A phenylalanine sits on a helix of the target, a protein N-acetyltransferase of the RimJ/RimL family, with a tyrosine, a valine and several glutamates for neighbours. A helical minibinder of 75 residues lies across this patch and the adjoining strands and loops. All structures and outcomes here are computed predictions, and none is a laboratory measurement.

Target sequence: MPAELPRVNLRPKRLDDARMDYDWQTDPEFARLHAKEPLDVTFIEFKEEYAHVLKNVWPGRLHFAIETEDGVSIGDCACHNINHGGAVAEVGINIARKDFWGKGYGTAAMKHFVEYVFSCTGLKKLTLRTLEDNVRAQKSFAKAGFRSLDTFEEEGHRFLRMEINREDWLKEHQS

Starting binder and first baseline: MGYEERILNAGSQEEKKRITREMFKDVRRGIDNDELSIEELEEIMQILYRHLDALHDDTFRVFLAIHRALKKRRQ

The two are predicted to dock like this:
């Protein structure tokens, strides 16, 4: 029997998300998992630029907050590095509240986001990268339909690249 | 030649990523070494806003670095 996934909703980012995003970007564990240093700014500085970015984003930007059924914000997902000519983008997803880890929320959110992207945009392929030793994330992405593509090294970190393409996704979801 | 023209003229997504990574490193170095003028920092910021969908996932961190540098210069 397939595992039952929790229900999530995707919504546009808003200023109230700044606290959660600040907290995980200053957390050393999250920074390590994203192959970065913890952010070294105050919350006031972070929120000011957060507000500025929200005010100036291109209207078609694919960046959503992830909410539980009950409206609890638990993370975000986005497309980056969009190549319109090749119809390819890179996706990122983060479950920013650790008490929601290991419970299927990441898988559920990624499935929802892929469905949105392939149904509502012209993108034909989504790629992602994750640390080669982040086995939990790799398993989650595989459950969402991504397959491993290759490994590579960047700035002293080893990554696994995974992809999902629209044509295969459509075959799975045609009914 | 500016970064924006190089980004627009890139023939592949991998080339855009390489140019963007180079820009981020150059901006960080310029900020750390106090080598960028207010006008240059503002121009870089506008480039980032115009190309958000094409840019590296580190873009927000670069916005923060530029914002802090501008505040320091304008004090």
């Amino acid at each position: 029997m397939p595992a039952e996934l929790p229900r999530v909703n995707l919504r546009p980012k808003r200023l109230d998300d700044a606290r959660m995003d600040y907290d995980w970007q200053t957390d050393p564990e999250f920074a390590r998992l994203h192959a970065k240093e913890p952010l070294d700014v105050t919350f006031i500085e972070f929120k000011e630029e957060y507000a500025h970015v929200l005010k100036n984003v291109w209207p078609g930007r694919l960046h959503f907050a992830i909410e539980t059924e009950d409206g609890v914000s638990i993370g975000d997902c986005a497309c980056h590095n969009i190549n319109h000519g090749g119809a390819v983008a890179e996706v990122g997803i983060n479950i920013a509240r650790k008490d929601f880890w290991g419970k299927g929320y990441g898988t559920a959110a990624m499935k929802h986001f892929v469905e949105y992207v392939f149904s509502c945009t012209g993108l034909k392929k989504l790629t992602l990268r994750t640390l080669e030793d982040n086995v939990r994330a790799q398993k989650s992405f595989a459950k969402a339909g991504f397959r491993s593509l290759d490994t590579f090294e960047e700035e002293g970190h080893r990554f696994l690249r995974m992809e999902i393409n629209r044509e295969d996704w459509l075959k799975e979801h045609q009914s | 030649m500016g970064y924006e023209e190089r980004i627009l003229n890139a023939g592949s997504q991998e080339e855009k990523k390489r140019i963007t990574r180079e820009m981020f490193k150059d901006v960080r170095r310029g900020i750390d070494n106090d080598e960028l003028s207010i006008e240059e920092l503002e121009e870089i910021m506008q480039i980032l806003y115009r190309h958000l969908d094409a840019l590296h996932d580190d873009t927000f961190r670069v916005f923060l670095a530029i914002h802090r540098a501008l505040k320091k210069r304008r004090q």

What happens on changing binder Arg61 to Gln and His67 to Asn? Predicted affinity is lower. In the baseline, these fourth-helix residues both reach the target: Arg61 lies against Lys36 and Leu39 and hydrogen-bonds to the Glu37 backbone, while His67 bonds to Glu49. Shorter side chains may fall short of those partners, but the variant's placement is too uncertain to tell.

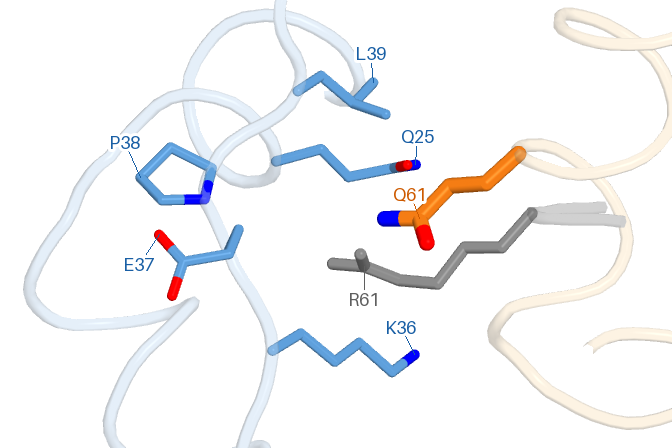
Arg61 to Gln near target Lys36, Glu37 and Leu39, with the old side chain gray, the new one orange and target residues blue. These views use one predicted model apiece and draw its polar contacts as dashes; the text counts only contacts that most of the models share.

How does binder Lys17 to Arg fare? It outperforms the baseline in silico by a wide margin and takes its place. From the second helix, lysine touches target Asn81 and forms a salt bridge with Glu90. Arginine pairs with target Glu154 instead and rests against Arg129, despite their like charges. Its broad, flat guanidinium group probably suits this combination of packing and ion pairing.

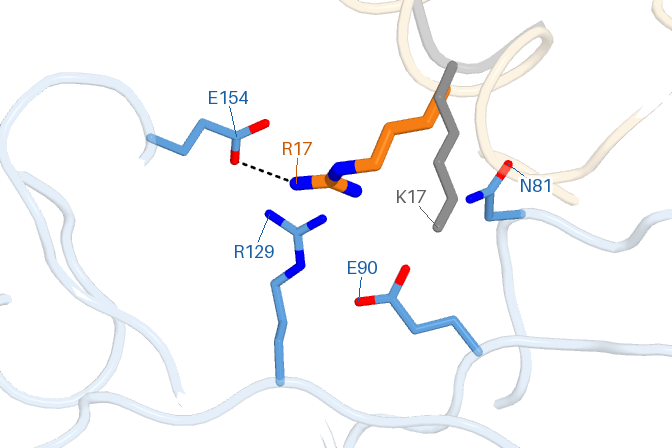
Lys17 to Arg among target Asn81, Glu90, Arg129 and Glu154.

What about binder Gln13 to Phe, Met45 to Asp and Asp53 to Ala? Together they are predicted to destabilize the complex greatly. Gln13 hydrogen-bonds to target Asn81 and Thr127; phenylalanine packs in the same area but makes neither bond. Ala53 leaves target Ile82 for Trp58 and Arg61, and Asp45 only grazes target His52. Burying polar groups without partners could be costly, though no change is tested alone.

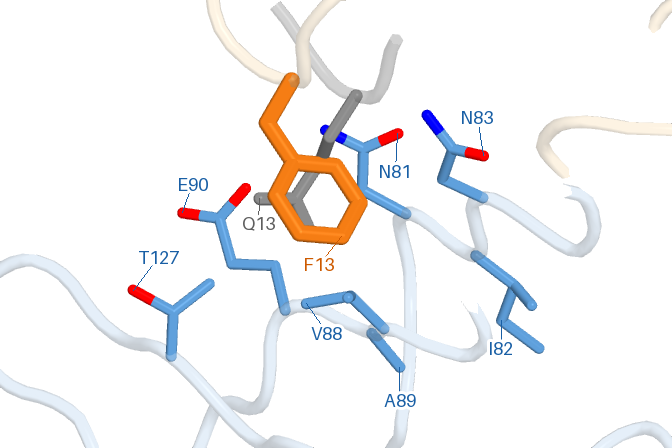
Gln13 to Phe beside target Asn81, Asn83, Val88 and Thr127.

What follows from binder Met45 to Ala, His56 to Ser and Phe60 to Trp? Predicted affinity is much lower. Phe60 nestles among target Phe46, Glu49, Tyr50 and Val53, whereas tryptophan keeps only Tyr50 and Val53, suggesting that the larger ring fits poorly. Ser56 also gives up the histidine's hydrogen bond to target His80. Position 45 makes no lasting contact before or after.

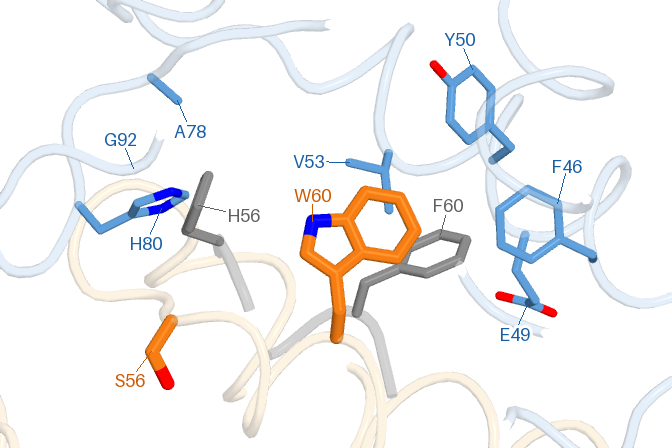
Phe60 to Trp and His56 to Ser, with target Phe46, Tyr50, Val53 and His80.

How do binder Arg21 to Ser, Leu52 to Val and Asp53 to Met compare with the baseline? The variant underperforms in silico. Serine loses Arg21's packing and salt bridges with target Glu154 and Glu155, and binder Arg17 loses its own bridge to Glu154. Val52 sits clear of the target. Met53 adds packing against target His80, apparently too little to compensate.

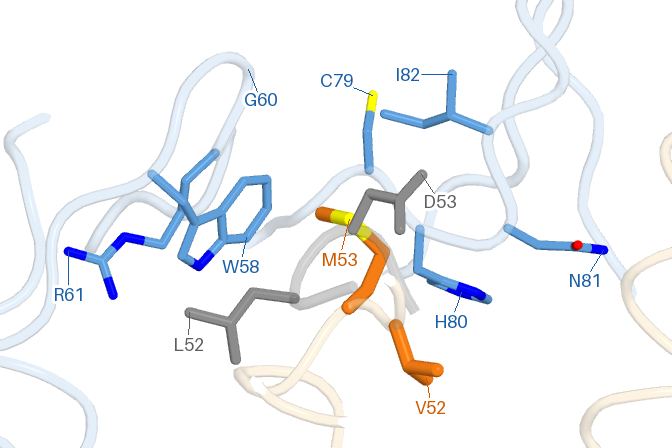
Asp53 to Met and Leu52 to Val near target Trp58, His80 and Ile82.

What does binder Arg21 to Met do by itself? Predicted affinity is essentially unchanged, so the baseline keeps arginine. Methionine forms no salt bridges but still lies against target Glu154, while contacts elsewhere come and go. A long side chain may therefore matter more here than a positive charge.

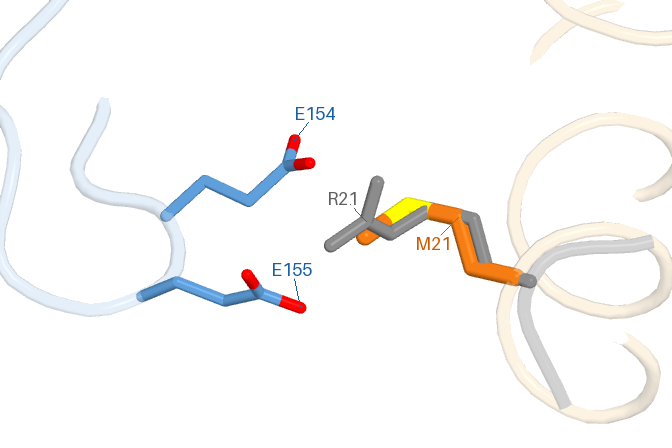
Arg21 to Met beside target Glu154 and Glu155.

What is the effect of binder Met45 to Arg with Asp57 to Glu? The pair is expected to enhance affinity, and both join the baseline. Arg45 packs against and hydrogen-bonds to target His52, where methionine has no regular partner. Asp57 only skims target Lys36 and His80, but glutamate, one carbon longer, reaches Trp24, His34 and Lys36 and bonds to His34. Added reach plausibly helps, although the two contributions cannot be separated.

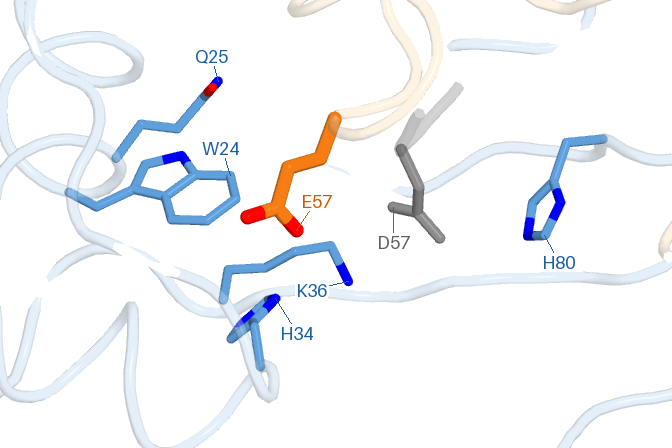
Asp57 to Glu among target Trp24, His34, Lys36 and His80.

How does the binder respond to Ala54 to Phe, Phe60 to Tyr and His67 to Tyr? It underperforms heavily in silico. Phe54 loses alanine's contact with target Val53. Tyr67 keeps a hydrogen bond to target Glu48 but drops the one to Glu49. Tyr60 retains the ring's packing and even adds bonds to the target backbone, so its contacts do not explain the decline. Binder Arg17 also switches from target Glu154 to Glu90, hinting at a wider shift in the fit.

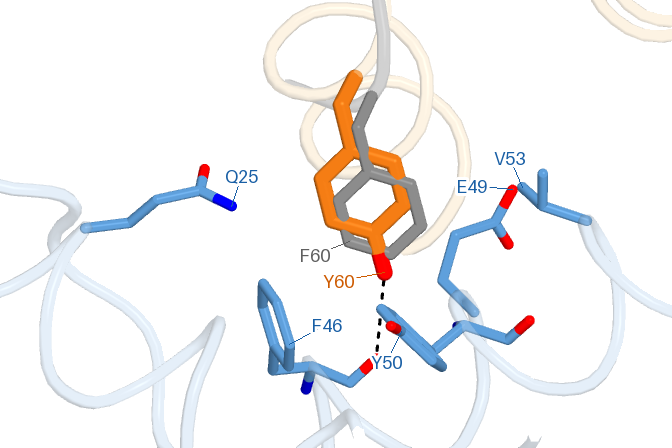
Phe60 to Tyr amid target Phe46, Glu49, Tyr50 and Val53.

Where do binder Lys16 to Thr, Arg21 to Met and Phe63 to Leu lead? Predicted affinity is higher, and this variant becomes the baseline. Thr16 hydrogen-bonds to target Asn83, replacing lysine's bond to the Ile82 backbone, and the backbones of binder Ala10 and Ser12 engage Asn83 too. Met21 lies along target Glu154 and Glu155, while Leu63 keeps target Glu49 but lets go of Val53. Since Met21 alone is neutral in an earlier baseline, the Asn83 network is a plausible but unproven source of the gain.

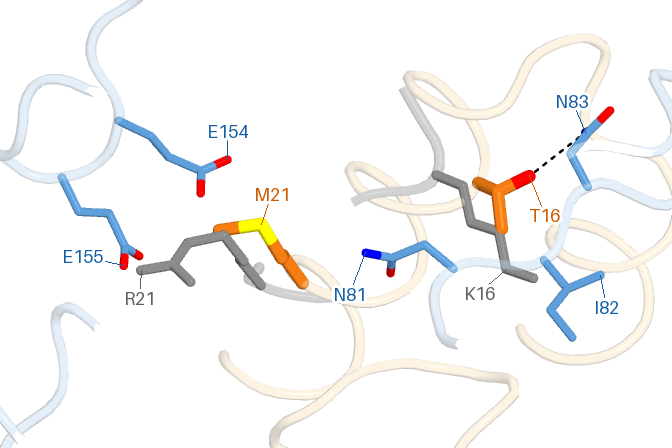
Arg21 to Met and Lys16 to Thr, with target Ile82, Asn83, Glu154 and Glu155.

What comes of binder Leu63 to Asn? The change is expected to reduce affinity. Both side chains touch target Glu49, so the local contact offers no explanation. Asparagine is less suited to a helix than leucine or phenylalanine and may unsettle this one. Farther off, binder Leu52 loses its packing with target Val53 and Trp58.

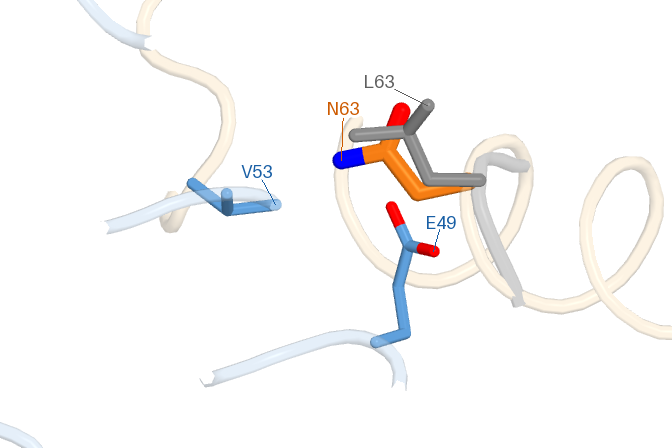
Leu63 to Asn beside target Glu49 and Val53.

How do two binder loop changes, Gly11 to Tyr and Leu52 to Arg, turn out? They are predicted to destabilize the complex. Tyr11, like glycine, merely brushes target Asn83. Leu52 sits against target Val53, Trp58 and Arg61, whereas arginine makes only glancing contacts. A positive charge is probably a poor match for a largely nonpolar patch that already holds an arginine.

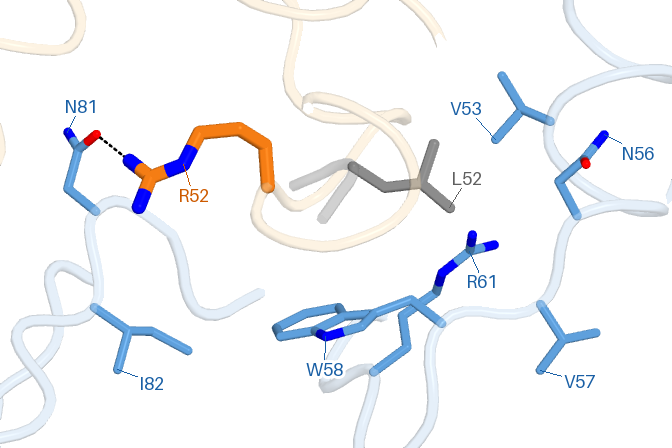
Leu52 to Arg near target Val53, Trp58 and Arg61.

What about Arg50 to Met and His51 to Trp in the binder's third helix? Predicted affinity falls. Both original residues lie at the fringe of target Trp58; Met50 stays there, and Trp51 finds no consistent partner. The extra hydrophobic surface thus buys no packing, and binder Asp53 stops packing against target His63. These small differences leave the cause unclear.

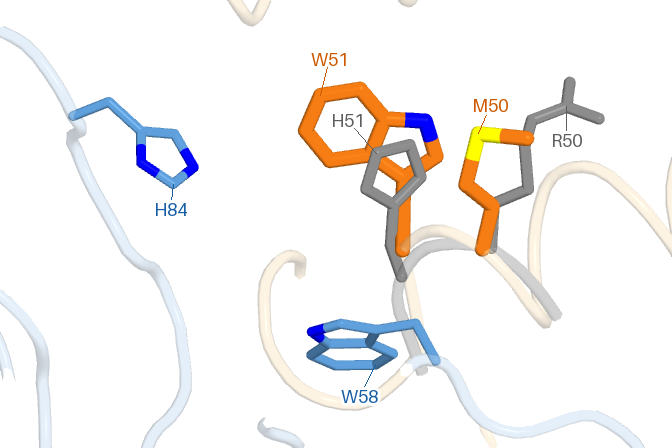
Arg50 to Met and His51 to Trp, with target Trp58 and His84.

What results from binder His51 to Ile, Leu55 to Asn and Phe60 to His? The combination is expected to reduce affinity sharply. His60 holds only target Phe46, giving up Glu49, Tyr50 and Val53. Asn55 touches target His63 but lacks Leu55's backbone bond to target Asn81, and Ile51 stays out of contact. The smaller, polar ring at 60 likely covers its patch poorly, though the loop change may share the blame.

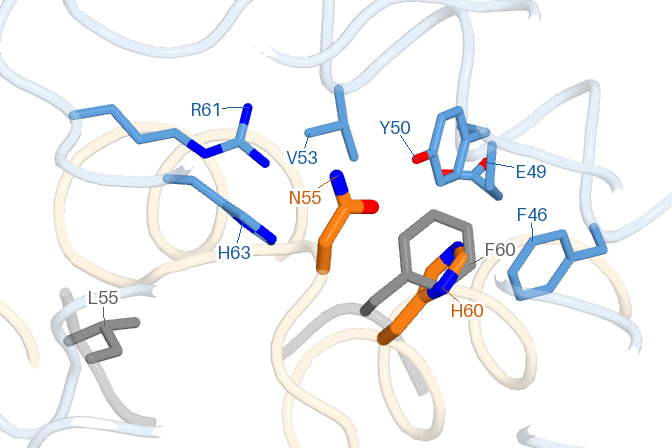
Phe60 to His and Leu55 to Asn among target Phe46, Tyr50, Val53 and His63.

How does binder His56 to Thr perform alone? It underperforms the baseline in silico. Threonine packs against target His80, which histidine only skirts in this baseline, so the local contacts do not account for the result. Binder Met21 and Leu52 both lose packing, suggesting that the branched residue alters the loop and the way the binder sits.

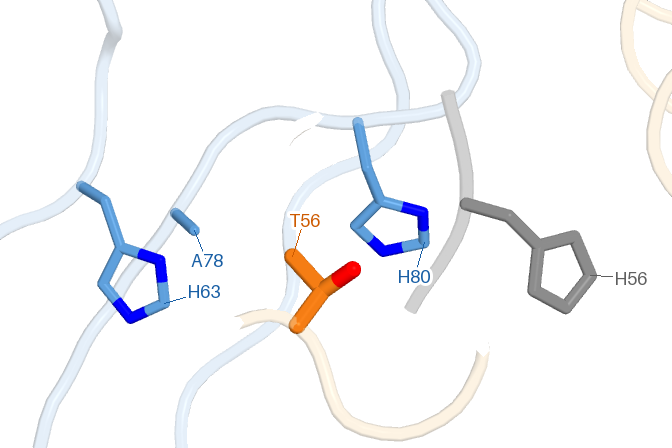
His56 to Thr near target His63, Ala78 and His80, with the old binder overlaid on the new pose.

What happens with binder His56 to Asn and Glu57 to Gly? Predicted affinity is lower. Asn56 finds target Trp24 and His63 and hydrogen-bonds to Asp76. Glycine, however, forfeits Glu57's salt bridge with target Lys36 and its packing against Lys36 and His80. That loss, along with a more flexible loop, may outweigh the new contacts.

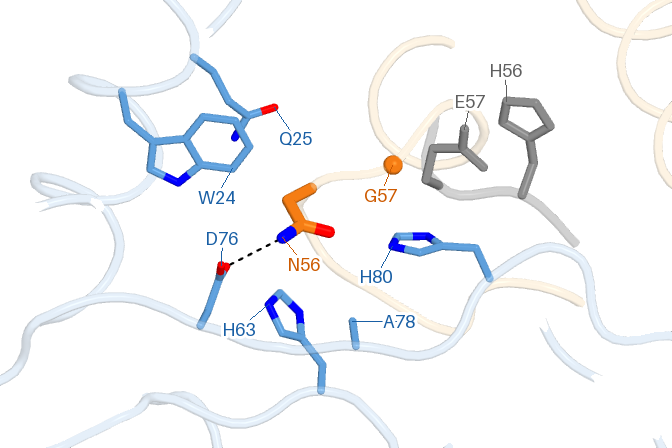
His56 to Asn and Glu57 to Gly near target Trp24, His63, Asp76 and His80, with the old binder overlaid on the new pose.

The best variant overall carries Lys16 to Thr, Lys17 to Arg, Arg21 to Met, Met45 to Arg, Asp57 to Glu and Phe63 to Leu. Its predicted affinity is far higher than the starting binder's, and its interface is modelled with confidence.

Its sequence: MGYEERILNAGSQEETRRITMEMFKDVRRGIDNDELSIEELEEIRQILYRHLDALHEDTFRVLLAIHRALKKRRQ

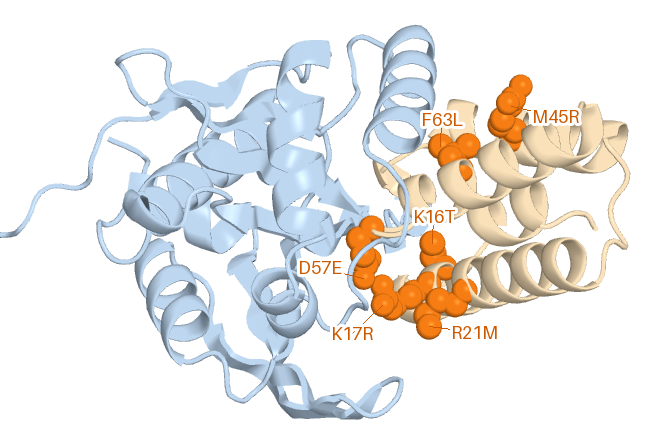
The whole complex, with the target pale blue, the binder pale orange and side chains that differ from the start as orange spheres.

For this target, the predictions favor phenylalanine at binder position 60, seated among target Phe46, Glu49, Tyr50 and Val53. Around it they favor binder Leu63 and Leu64 for packing, with Arg61, His67, Arg68 and Lys71 facing the target's loop backbone and helix glutamates. In the binder's central loop, the preferred pattern is a nonpolar Leu52 against target Val53 and Trp58, backbone bonds to target Asn81 and Ile82, and acidic residues at 57 and 58 beside target Lys36. The binder's second helix does best with hydrogen-bonding Gln13 and Thr16 near target Asn81 and Asn83, arginine at 17 reaching target Glu154, and a long side chain at 21.

The predictions disfavor asparagine at binder position 63 and threonine at 56, each tested alone. They also weigh against other rings at 60, aromatic bulk at 13 or 54, arginine at 52 and glycine at 57, although that evidence comes only from combined changes.